Designing an antibody against a Bifidobacteriaceae glutaredoxin domain

How does an antibody grip a surface where acids, bases and small hydrophobic patches lie side by side? A charge that complements one residue may repel its neighbour, and burying either means stripping away water. That is the problem posed by the helices and loops of our site, on a glutaredoxin domain-containing protein from Bifidobacteriaceae.

The target sequence is: MENSPLIDVYGADWCGDCIRAKAALNKFNVAFTWHNIESEEGAEQKAIDISGQKHIPVVTFSDGSFMVEPTATQIKEKLEELGQINL

We start from this antibody Fv: VH: QVQLQQSGPRLVRPSQTLSLTCAISGDSVDSEYVFWSWIRQSPSRGLEWLGRTFYQSKRRDDYAVSVKSRITVNPDTSRNQFTLQLNSVTPEDTALYYCARQTFDADEYAGGFAYWGQGTLVTVSS VL: QSALTQPASVSGSPGQSITISCTGTSSDIGSREYVSWYQQHPDKAPKVLLYEVSERPSGVSSRFSGSKSGNTASLTISGLQAEDQADYHCSSEGRDGREVFGGGTKLTVL

Co-folded model of the target and the binder:
Amino acid sequence: MENSPLIDVYGADWCGDCIRAKAALNKFNVAFTWHNIESEEGAEQKAIDISGQKHIPVVTFSDGSFMVEPTATQIKEKLEELGQINL
Amino acid sequence: QVQLQQSGPRLVRPSQTLSLTCAISGDSVDSEYVFWSWIRQSPSRGLEWLGRTFYQSKRRDDYAVSVKSRITVNPDTSRNQFTLQLNSVTPEDTALYYCARQTFDADEYAGGFAYWGQGTLVTVSS
Amino acid sequence: QSALTQPASVSGSPGQSITISCTGTSSDIGSREYVSWYQQHPDKAPKVLLYEVSERPSGVSSRFSGSKSGNTASLTISGLQAEDQADYHCSSEGRDGREVFGGGTKLTVL
Repeated sequence: MENSPLIDVYGADWCGDCIRAKAALNKFNVAFTWHNIESEEGAEQKAIDISGQKHIPVVTFSDGSFMVEPTATQIKEKLEELGQINL
Repeated sequence: QVQLQQSGPRLVRPSQTLSLTCAISGDSVDSEYVFWSWIRQSPSRGLEWLGRTFYQSKRRDDYAVSVKSRITVNPDTSRNQFTLQLNSVTPEDTALYYCARQTFDADEYAGGFAYWGQGTLVTVSS
Repeated sequence: QSALTQPASVSGSPGQSITISCTGTSSDIGSREYVSWYQQHPDKAPKVLLYEVSERPSGVSSRFSGSKSGNTASLTISGLQAEDQADYHCSSEGRDGREVFGGGTKLTVL
């Protein structure tokens, strides 16, 4: 499974954890693509295929890794690891 | 630095609408992913979150189940403030009301309420 | 359901360590990582002490630490000092974006 673009976020507009993950990413002005699993055809199945779970959000990173329901600190640390934000 | 300044009446009669205002300095009420909340405190219930307004491309509101039929939280971008309206109040709505700001910035209090208004004690009595 | 359970009061002597518990359910504490703690002195608004269970803001003493096990979050204050006498509140944000607070704990320093 190919991970492109740099960051993808799969979730739903009603999902609090999804809102919080997008808020955490927005702080860093890092580009990400929002995939609404309720309106984007195939997005729900893609998210399940990536994580093996039905939990949202699923956040994918440029190195091919992913996180499920990540916190703001987890997102920041991952972006630092990838060099996508300044320390 | 973000500061929150509250205003509004301190006495409201039963069945009327409680209205409070929270003026914002150091930030904008329509900043993306900044969550503007009302929280109240009473001896019997402690701190109680009432609701919030925020922008995620468009305005969104979330309200506590206990008050969702009576509450509205409205942003006002022209005055850079947000308001609480709580309809049909009873003496059980007597409390110290706070407005508060929450973000999910990992560098600053992610998920926490780091900035609070000064508080407004509202008494609901006939 | 909604309110998180905290002990009504806790006391300790200067220099001791004390722990304040905050117990909820799997949906509001056990599976949640946005648990916060607040210190409130009389006639003051709450001040955030911890966020994300155990993260400490700049300017908050390292004597304050947080943890979570099962459905219980804990605030530990080591090296208790007179100025620690205050009310302490926990909170969590549920999956639906709604916040819940604990009932609060009055800490007395003897």

All structures and binding effects here are computed predictions, not laboratory measurements. Numbering is sequential along each chain rather than by an antibody scheme. Antibody residues are labelled heavy-chain or light-chain, and unlabelled residues belong to the target.

At the outset, heavy-chain Tyr33 lies across Ile19, Lys22, Ala23 and Asn26. Heavy-chain Phe104, light-chain Tyr34 and light-chain Glu93 surround Arg20, while light-chain arginines pair with Asp17 and Glu69. Each variant is built on and compared with the best design so far, which we call the template.

We begin with heavy-chain p.Arg60Thr in CDR-H2 and p.Phe104Trp in CDR-H3, and predicted affinity is about the same. Threonine gives up the arginine's hydrogen bonds to the backbone of Asp13 and Trp14, while tryptophan keeps Arg20 and reaches Ala23. The effects may cancel, or both may be small.

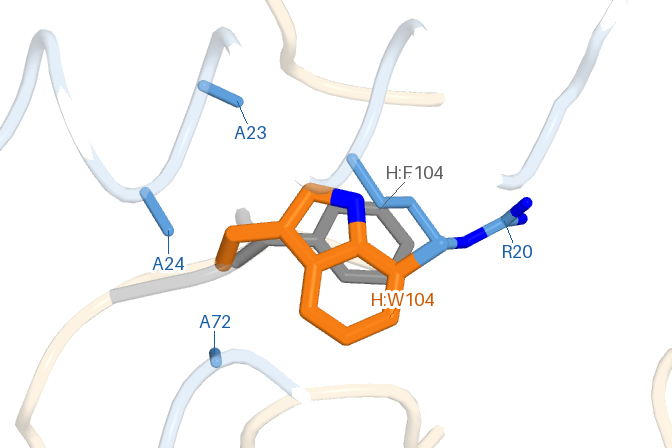
Heavy-chain p.Phe104Trp near Arg20 and Ala23, with the old side chain gray, the new one orange and target residues blue. Each close-up shows one of several predicted models, with close polar atoms joined by dashes; a bond that most other predictions lack is treated as absent in the text.

Heavy-chain p.Arg60Lys, on its own, leaves predicted binding essentially unchanged. Lysine keeps the charge but only grazes Asp13, suggesting that those backbone hydrogen bonds contribute little. The starting design remains the template.

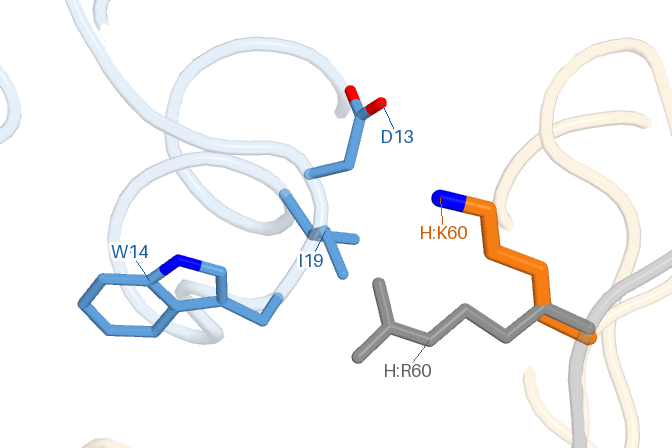
Heavy-chain p.Arg60Lys beside Asp13 and Trp14.

With heavy-chain p.Ala106Ile in CDR-H3, predicted affinity is higher. Alanine touches Ala72 and Lys76, and the larger, branched isoleucine also covers Thr73. Fuller packing plausibly helps, although polar contacts shift elsewhere too: light-chain Arg32 gains a salt bridge to Glu69, and heavy-chain Asp107 loses one to Lys76. This becomes the template.

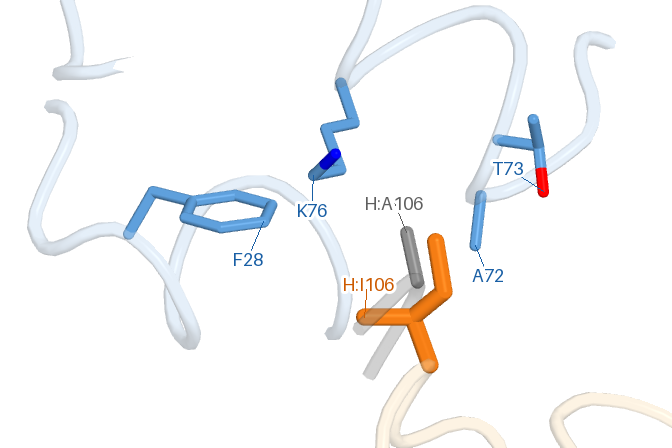
Heavy-chain p.Ala106Ile among Ala72, Thr73 and Lys76.

Combining heavy-chain p.Tyr33Ser, p.Gln56Lys, p.Arg60Met and p.Ala110Trp, across all three heavy-chain CDRs, makes predicted binding weaker. Serine cannot replace the tyrosine's broad contact or its hydrogen bond to Asn26, and the lysine and methionine find no lasting partner. Tryptophan settles against Ala23, Ala24 and Ala72, apparently displacing heavy-chain Ile106 from its patch. Any of these could contribute.

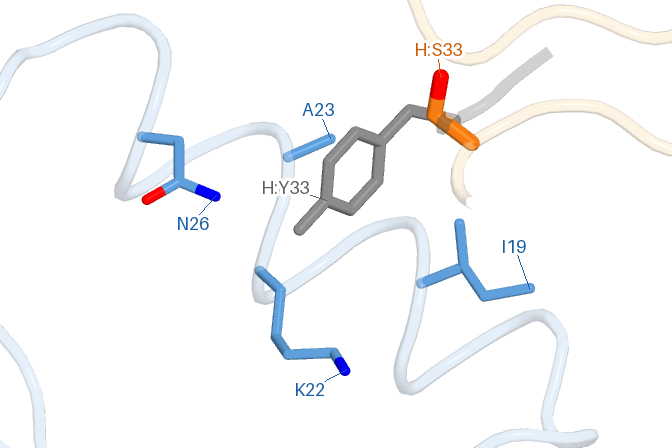
Heavy-chain p.Tyr33Ser facing Ile19, Lys22, Ala23 and Asn26.

Heavy-chain p.Tyr33Lys in CDR-H1 with light-chain p.Glu55His in CDR-L2 gives comparable predicted affinity, so the template stays. The tyrosine's contacts give way to a positive charge near Lys27, while the light-chain position remains at the fringe of Thr73. The contacts do not explain why this is tolerated.

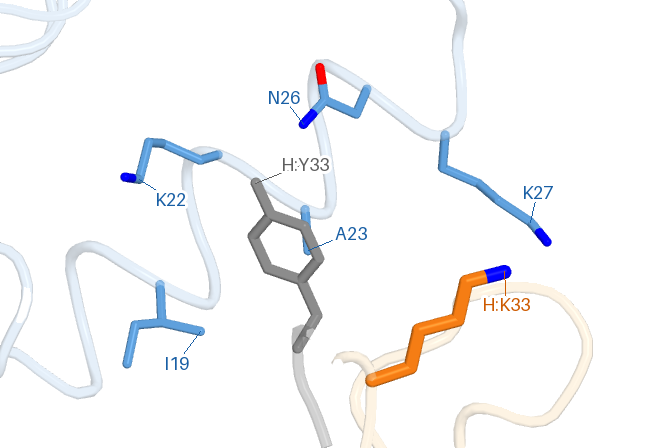
Heavy-chain p.Tyr33Lys with Ile19, Asn26 and Lys27.

For heavy-chain p.Ile106Glu with light-chain p.Glu55Lys, predicted binding is far weaker. No reliable arrangement of the complex emerges, so there are no new contacts to read. A carboxylate may be costly where isoleucine lay against Ala72, Thr73 and Lys76, but the substitutions are not separated.

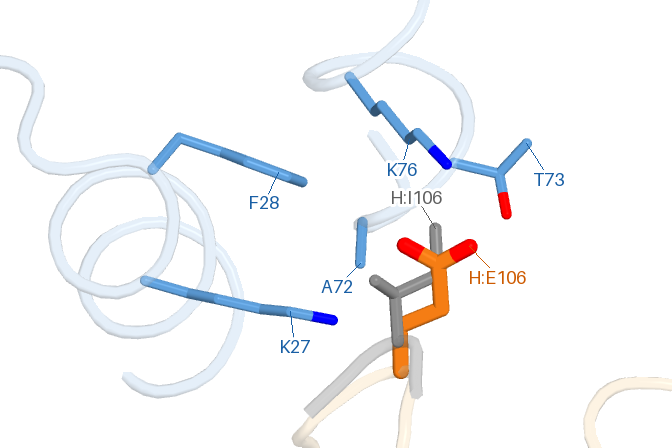
Heavy-chain p.Ile106Glu near Ala72, Thr73 and Lys76.

Now take heavy-chain p.Phe104Leu, p.Asp105Leu and p.Asp107Gly in CDR-H3, with light-chain p.Arg32Glu in CDR-L1. Predicted affinity is far lower, and again the antibody cannot be placed with confidence. Both acids that paired with Lys27 are gone, and the arginine that bridged Asp17 and Glu69 is now itself acidic. Lost charge complementarity is a likely cause.

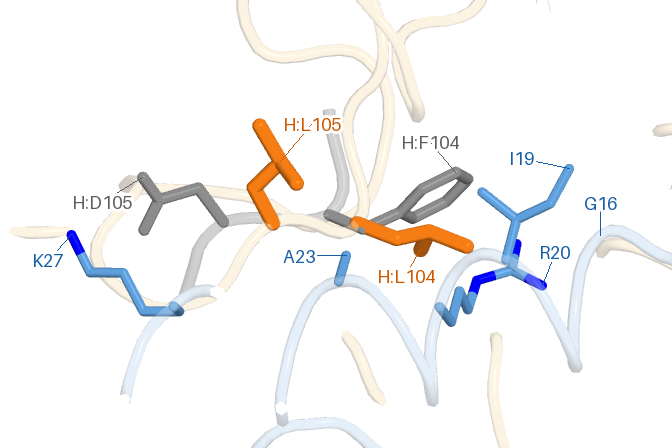
Heavy-chain p.Phe104Leu and p.Asp105Leu, overlaid on the template's pose, near Ile19, Arg20 and Lys27.

Pairing heavy-chain p.Ala110Asp in CDR-H3 with light-chain p.Gly94Leu in CDR-L3 yields stronger predicted binding, and both are carried forward. Aspartate, like the alanine before it, only brushes Ala72, and neither glycine nor leucine steadily touches the target. The contacts offer no reason for the gain.

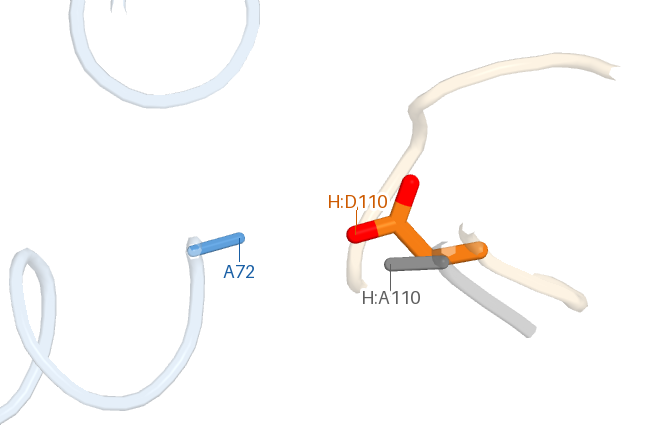
Heavy-chain p.Ala110Asp beside Ala72.

Heavy-chain p.Phe104Tyr with light-chain p.Glu93Asp in CDR-L3 lowers predicted affinity. Tyrosine adds a hydrogen bond to Arg20 but loses the phenylalanine's contact with Ile19, and the shorter acid still pairs with Arg20. Perhaps the new polar bond does not repay the lost hydrophobic contact.

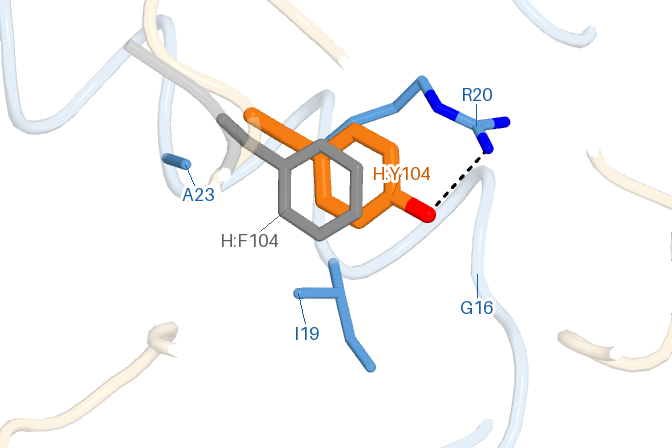
Heavy-chain p.Phe104Tyr near Ile19 and Arg20.

When heavy-chain p.Gly111Asp in CDR-H3 accompanies light-chain p.Arg32Lys, predicted binding is much weaker. The aspartate gains a salt bridge to Arg20, but lysine holds only Asp17, where arginine also held Glu69. Losing either the broad guanidinium group or glycine's backbone freedom could be responsible.

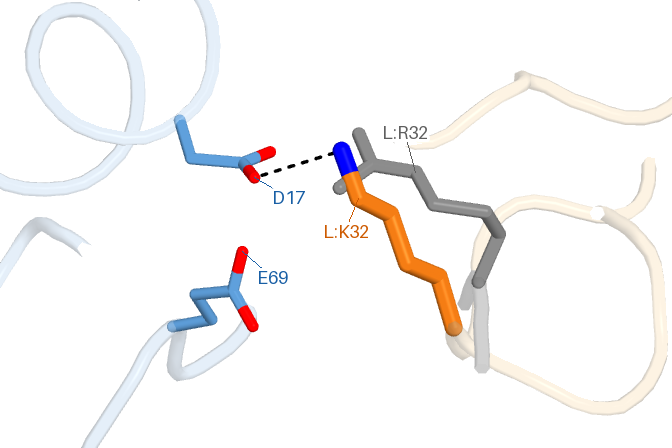
Light-chain p.Arg32Lys with Asp17 and Glu69.

Heavy-chain p.Phe104Ile plus light-chain p.Tyr34Phe in CDR-L1 has lower predicted affinity. Both side chains keep their neighbours, with isoleucine adding Ala23 and phenylalanine adding Asp17, while heavy-chain Tyr33 slips off Lys22. These contacts do not clearly account for the decline.

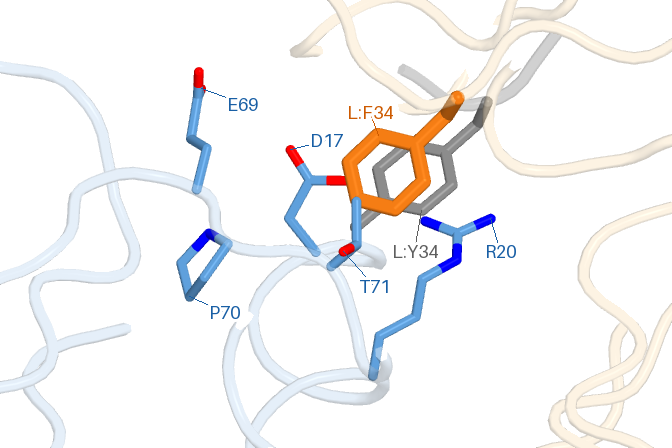
Light-chain p.Tyr34Phe among Asp17, Arg20 and Thr71.

With heavy-chain p.Phe54Ile in CDR-H2 and heavy-chain p.Phe104Asp, predicted binding is far weaker. Isoleucine still meets Ile19, whereas aspartate leaves it and forms a salt bridge with Arg20. Several CDR-H2 contacts with Asp13 also vanish. An ion pair may be a poor exchange for a ring covering both Ile19 and Arg20.

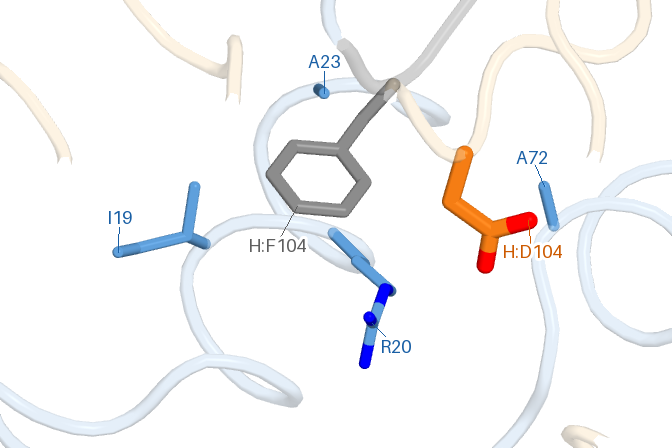
Heavy-chain p.Phe104Asp near Ile19, Arg20 and Ala23.

Heavy-chain p.Gly112Ala in CDR-H3 and light-chain p.Gly97Ser in CDR-L3 together give higher predicted affinity and a new template. Neither glycine had a stable target contact, and nor does the alanine, but serine hydrogen-bonds to the backbone of Trp14 and Gly16. Heavy-chain Asp110 also now forms a salt bridge with Arg20, so the benefit may be direct, indirect or both.

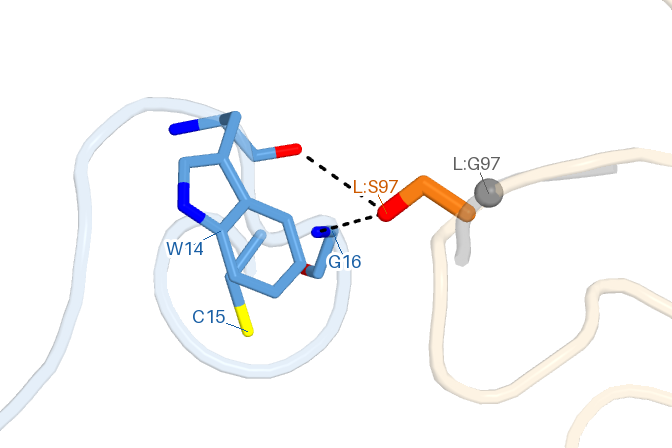
Light-chain p.Gly97Ser beside Trp14, Cys15 and Gly16.

Next, heavy-chain p.Gln102Lys joins light-chain p.Glu33Lys, p.Ser97Thr and p.Arg98Lys. Predicted binding is stronger, and all four enter the template. In CDR-L1, a glutamate resting on Thr71 becomes a lysine that hydrogen-bonds to the backbone of Glu69, plausibly suiting this acidic edge. Threonine loses the serine's hydrogen bonds, and the other two positions, in CDR-H3 and CDR-L3, make no lasting contact. No single substitution can claim the gain.

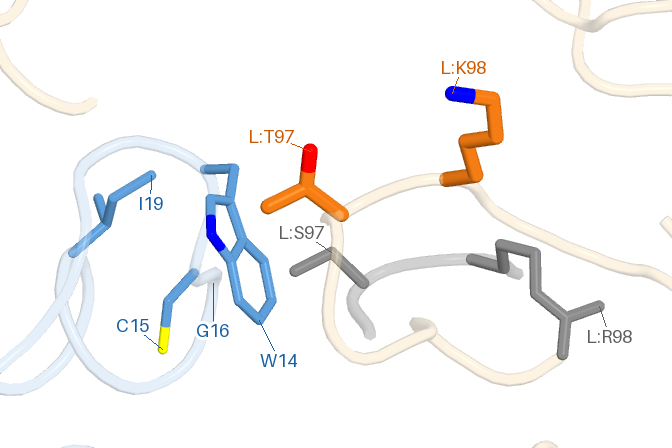
Light-chain p.Ser97Thr and p.Arg98Lys with Trp14, Gly16 and Ile19.

Under heavy-chain p.Tyr33Ile and light-chain p.Arg32Ser, predicted affinity is lower. Isoleucine retains only Ala23 from the tyrosine's footprint, and serine abandons the salt bridge to Asp17. Since an earlier variant tolerates losing this tyrosine, the missing arginine is a reasonable suspect.

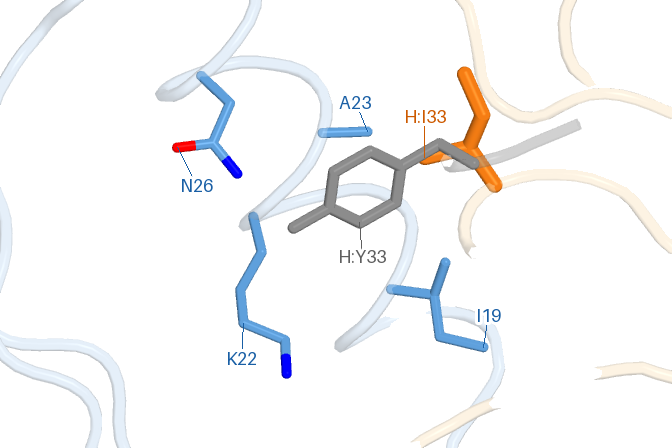
Heavy-chain p.Tyr33Ile facing Ile19, Lys22, Ala23 and Asn26.

The lone reversion heavy-chain p.Asp110Ala weakens predicted binding. Aspartate lies against Arg20 and pairs with its charge, whereas alanine does neither. With nothing else substituted, we have direct evidence that the predictions favor this acid in the current template, probably for its salt bridge.

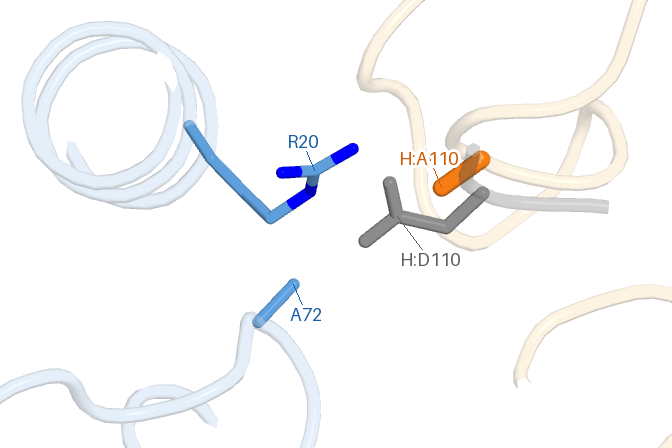
Heavy-chain p.Asp110Ala near Arg20 and Ala72.

Heavy-chain p.Phe54Ile with light-chain p.Tyr34Glu brings lower predicted affinity. Isoleucine now only skims Ile19, which the phenylalanine covered. Glutamate pairs with Arg20 but also sits near Asp17, so repulsion may offset the attraction.

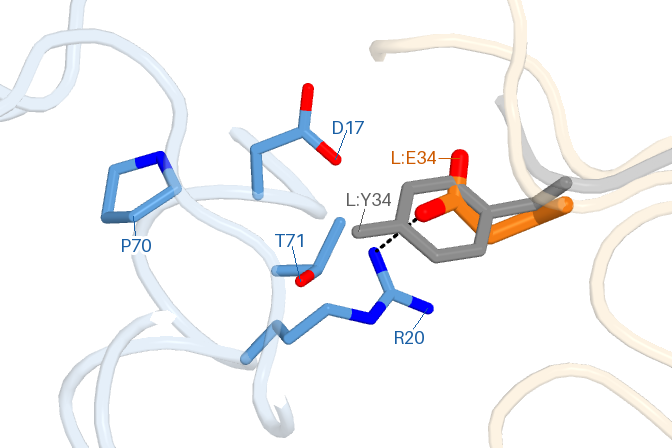
Light-chain p.Tyr34Glu with Asp17 and Arg20.

For heavy-chain p.Gln56Leu in CDR-H2 with light-chain p.Tyr34Leu, predicted binding is weaker. The heavy-chain leucine gains contact with Ile19, and the light-chain leucine stays on Arg20. However, heavy-chain Tyr33 loses packing against Lys22 and Asn26, and light-chain Arg95 loses its backbone hydrogen bond to Gly16, so the cost may be spread across the interface.

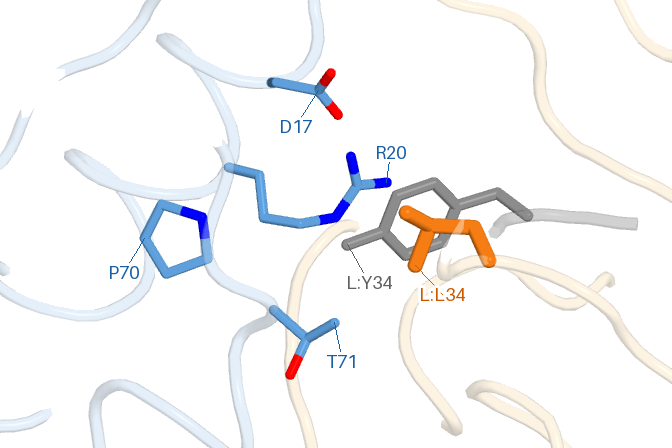
Light-chain p.Tyr34Leu among Asp17, Arg20 and Thr71.

The best design therefore carries heavy-chain p.Gln102Lys, p.Ala106Ile, p.Ala110Asp and p.Gly112Ala, with light-chain p.Glu33Lys, p.Gly94Leu, p.Gly97Thr and p.Arg98Lys. Its predicted affinity is far higher than the starting design's, and its interface is modelled with confidence.

Its sequence is: VH: QVQLQQSGPRLVRPSQTLSLTCAISGDSVDSEYVFWSWIRQSPSRGLEWLGRTFYQSKRRDDYAVSVKSRITVNPDTSRNQFTLQLNSVTPEDTALYYCARKTFDIDEYDGAFAYWGQGTLVTVSS VL: QSALTQPASVSGSPGQSITISCTGTSSDIGSRKYVSWYQQHPDKAPKVLLYEVSERPSGVSSRFSGSKSGNTASLTISGLQAEDQADYHCSSELRDTKEVFGGGTKLTVL

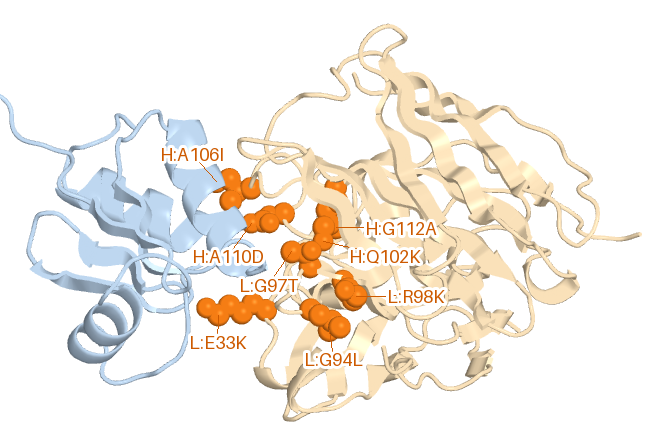
The whole final complex, with the target pale blue, the antibody pale orange and side chains that differ from the start as orange spheres.

So what does this target want? The predictions favor a branched hydrophobic residue against Ala72 and Lys76, and an acid beside Arg20. Heavy-chain Ile106 and heavy-chain Asp110 fill those roles, each supported by a single substitution. With less certainty, because the evidence comes from combined substitutions, they favor heavy-chain Phe104 and light-chain Tyr34 as rings around Arg20, and heavy-chain Phe54 on Ile19. Heavy-chain Tyr33 covers the adjoining helix face but appears less essential.

The favored charges follow the target's own layout: heavy-chain Asp105 and Asp107 face the target's Lys27, light-chain Glu93 meets Arg20, and bases at light-chain positions 32, 33 and 95 line the edge formed by Asp17 and Glu69. Heavy-chain position 60 is more forgiving. The predictions disfavor variants that replace light-chain Arg32, strip the acids facing Lys27, or put acids in place of the hydrophobic side chains at heavy-chain positions 104 and 106 or light-chain position 34. An extra salt bridge to Arg20 is no guarantee of stronger predicted binding.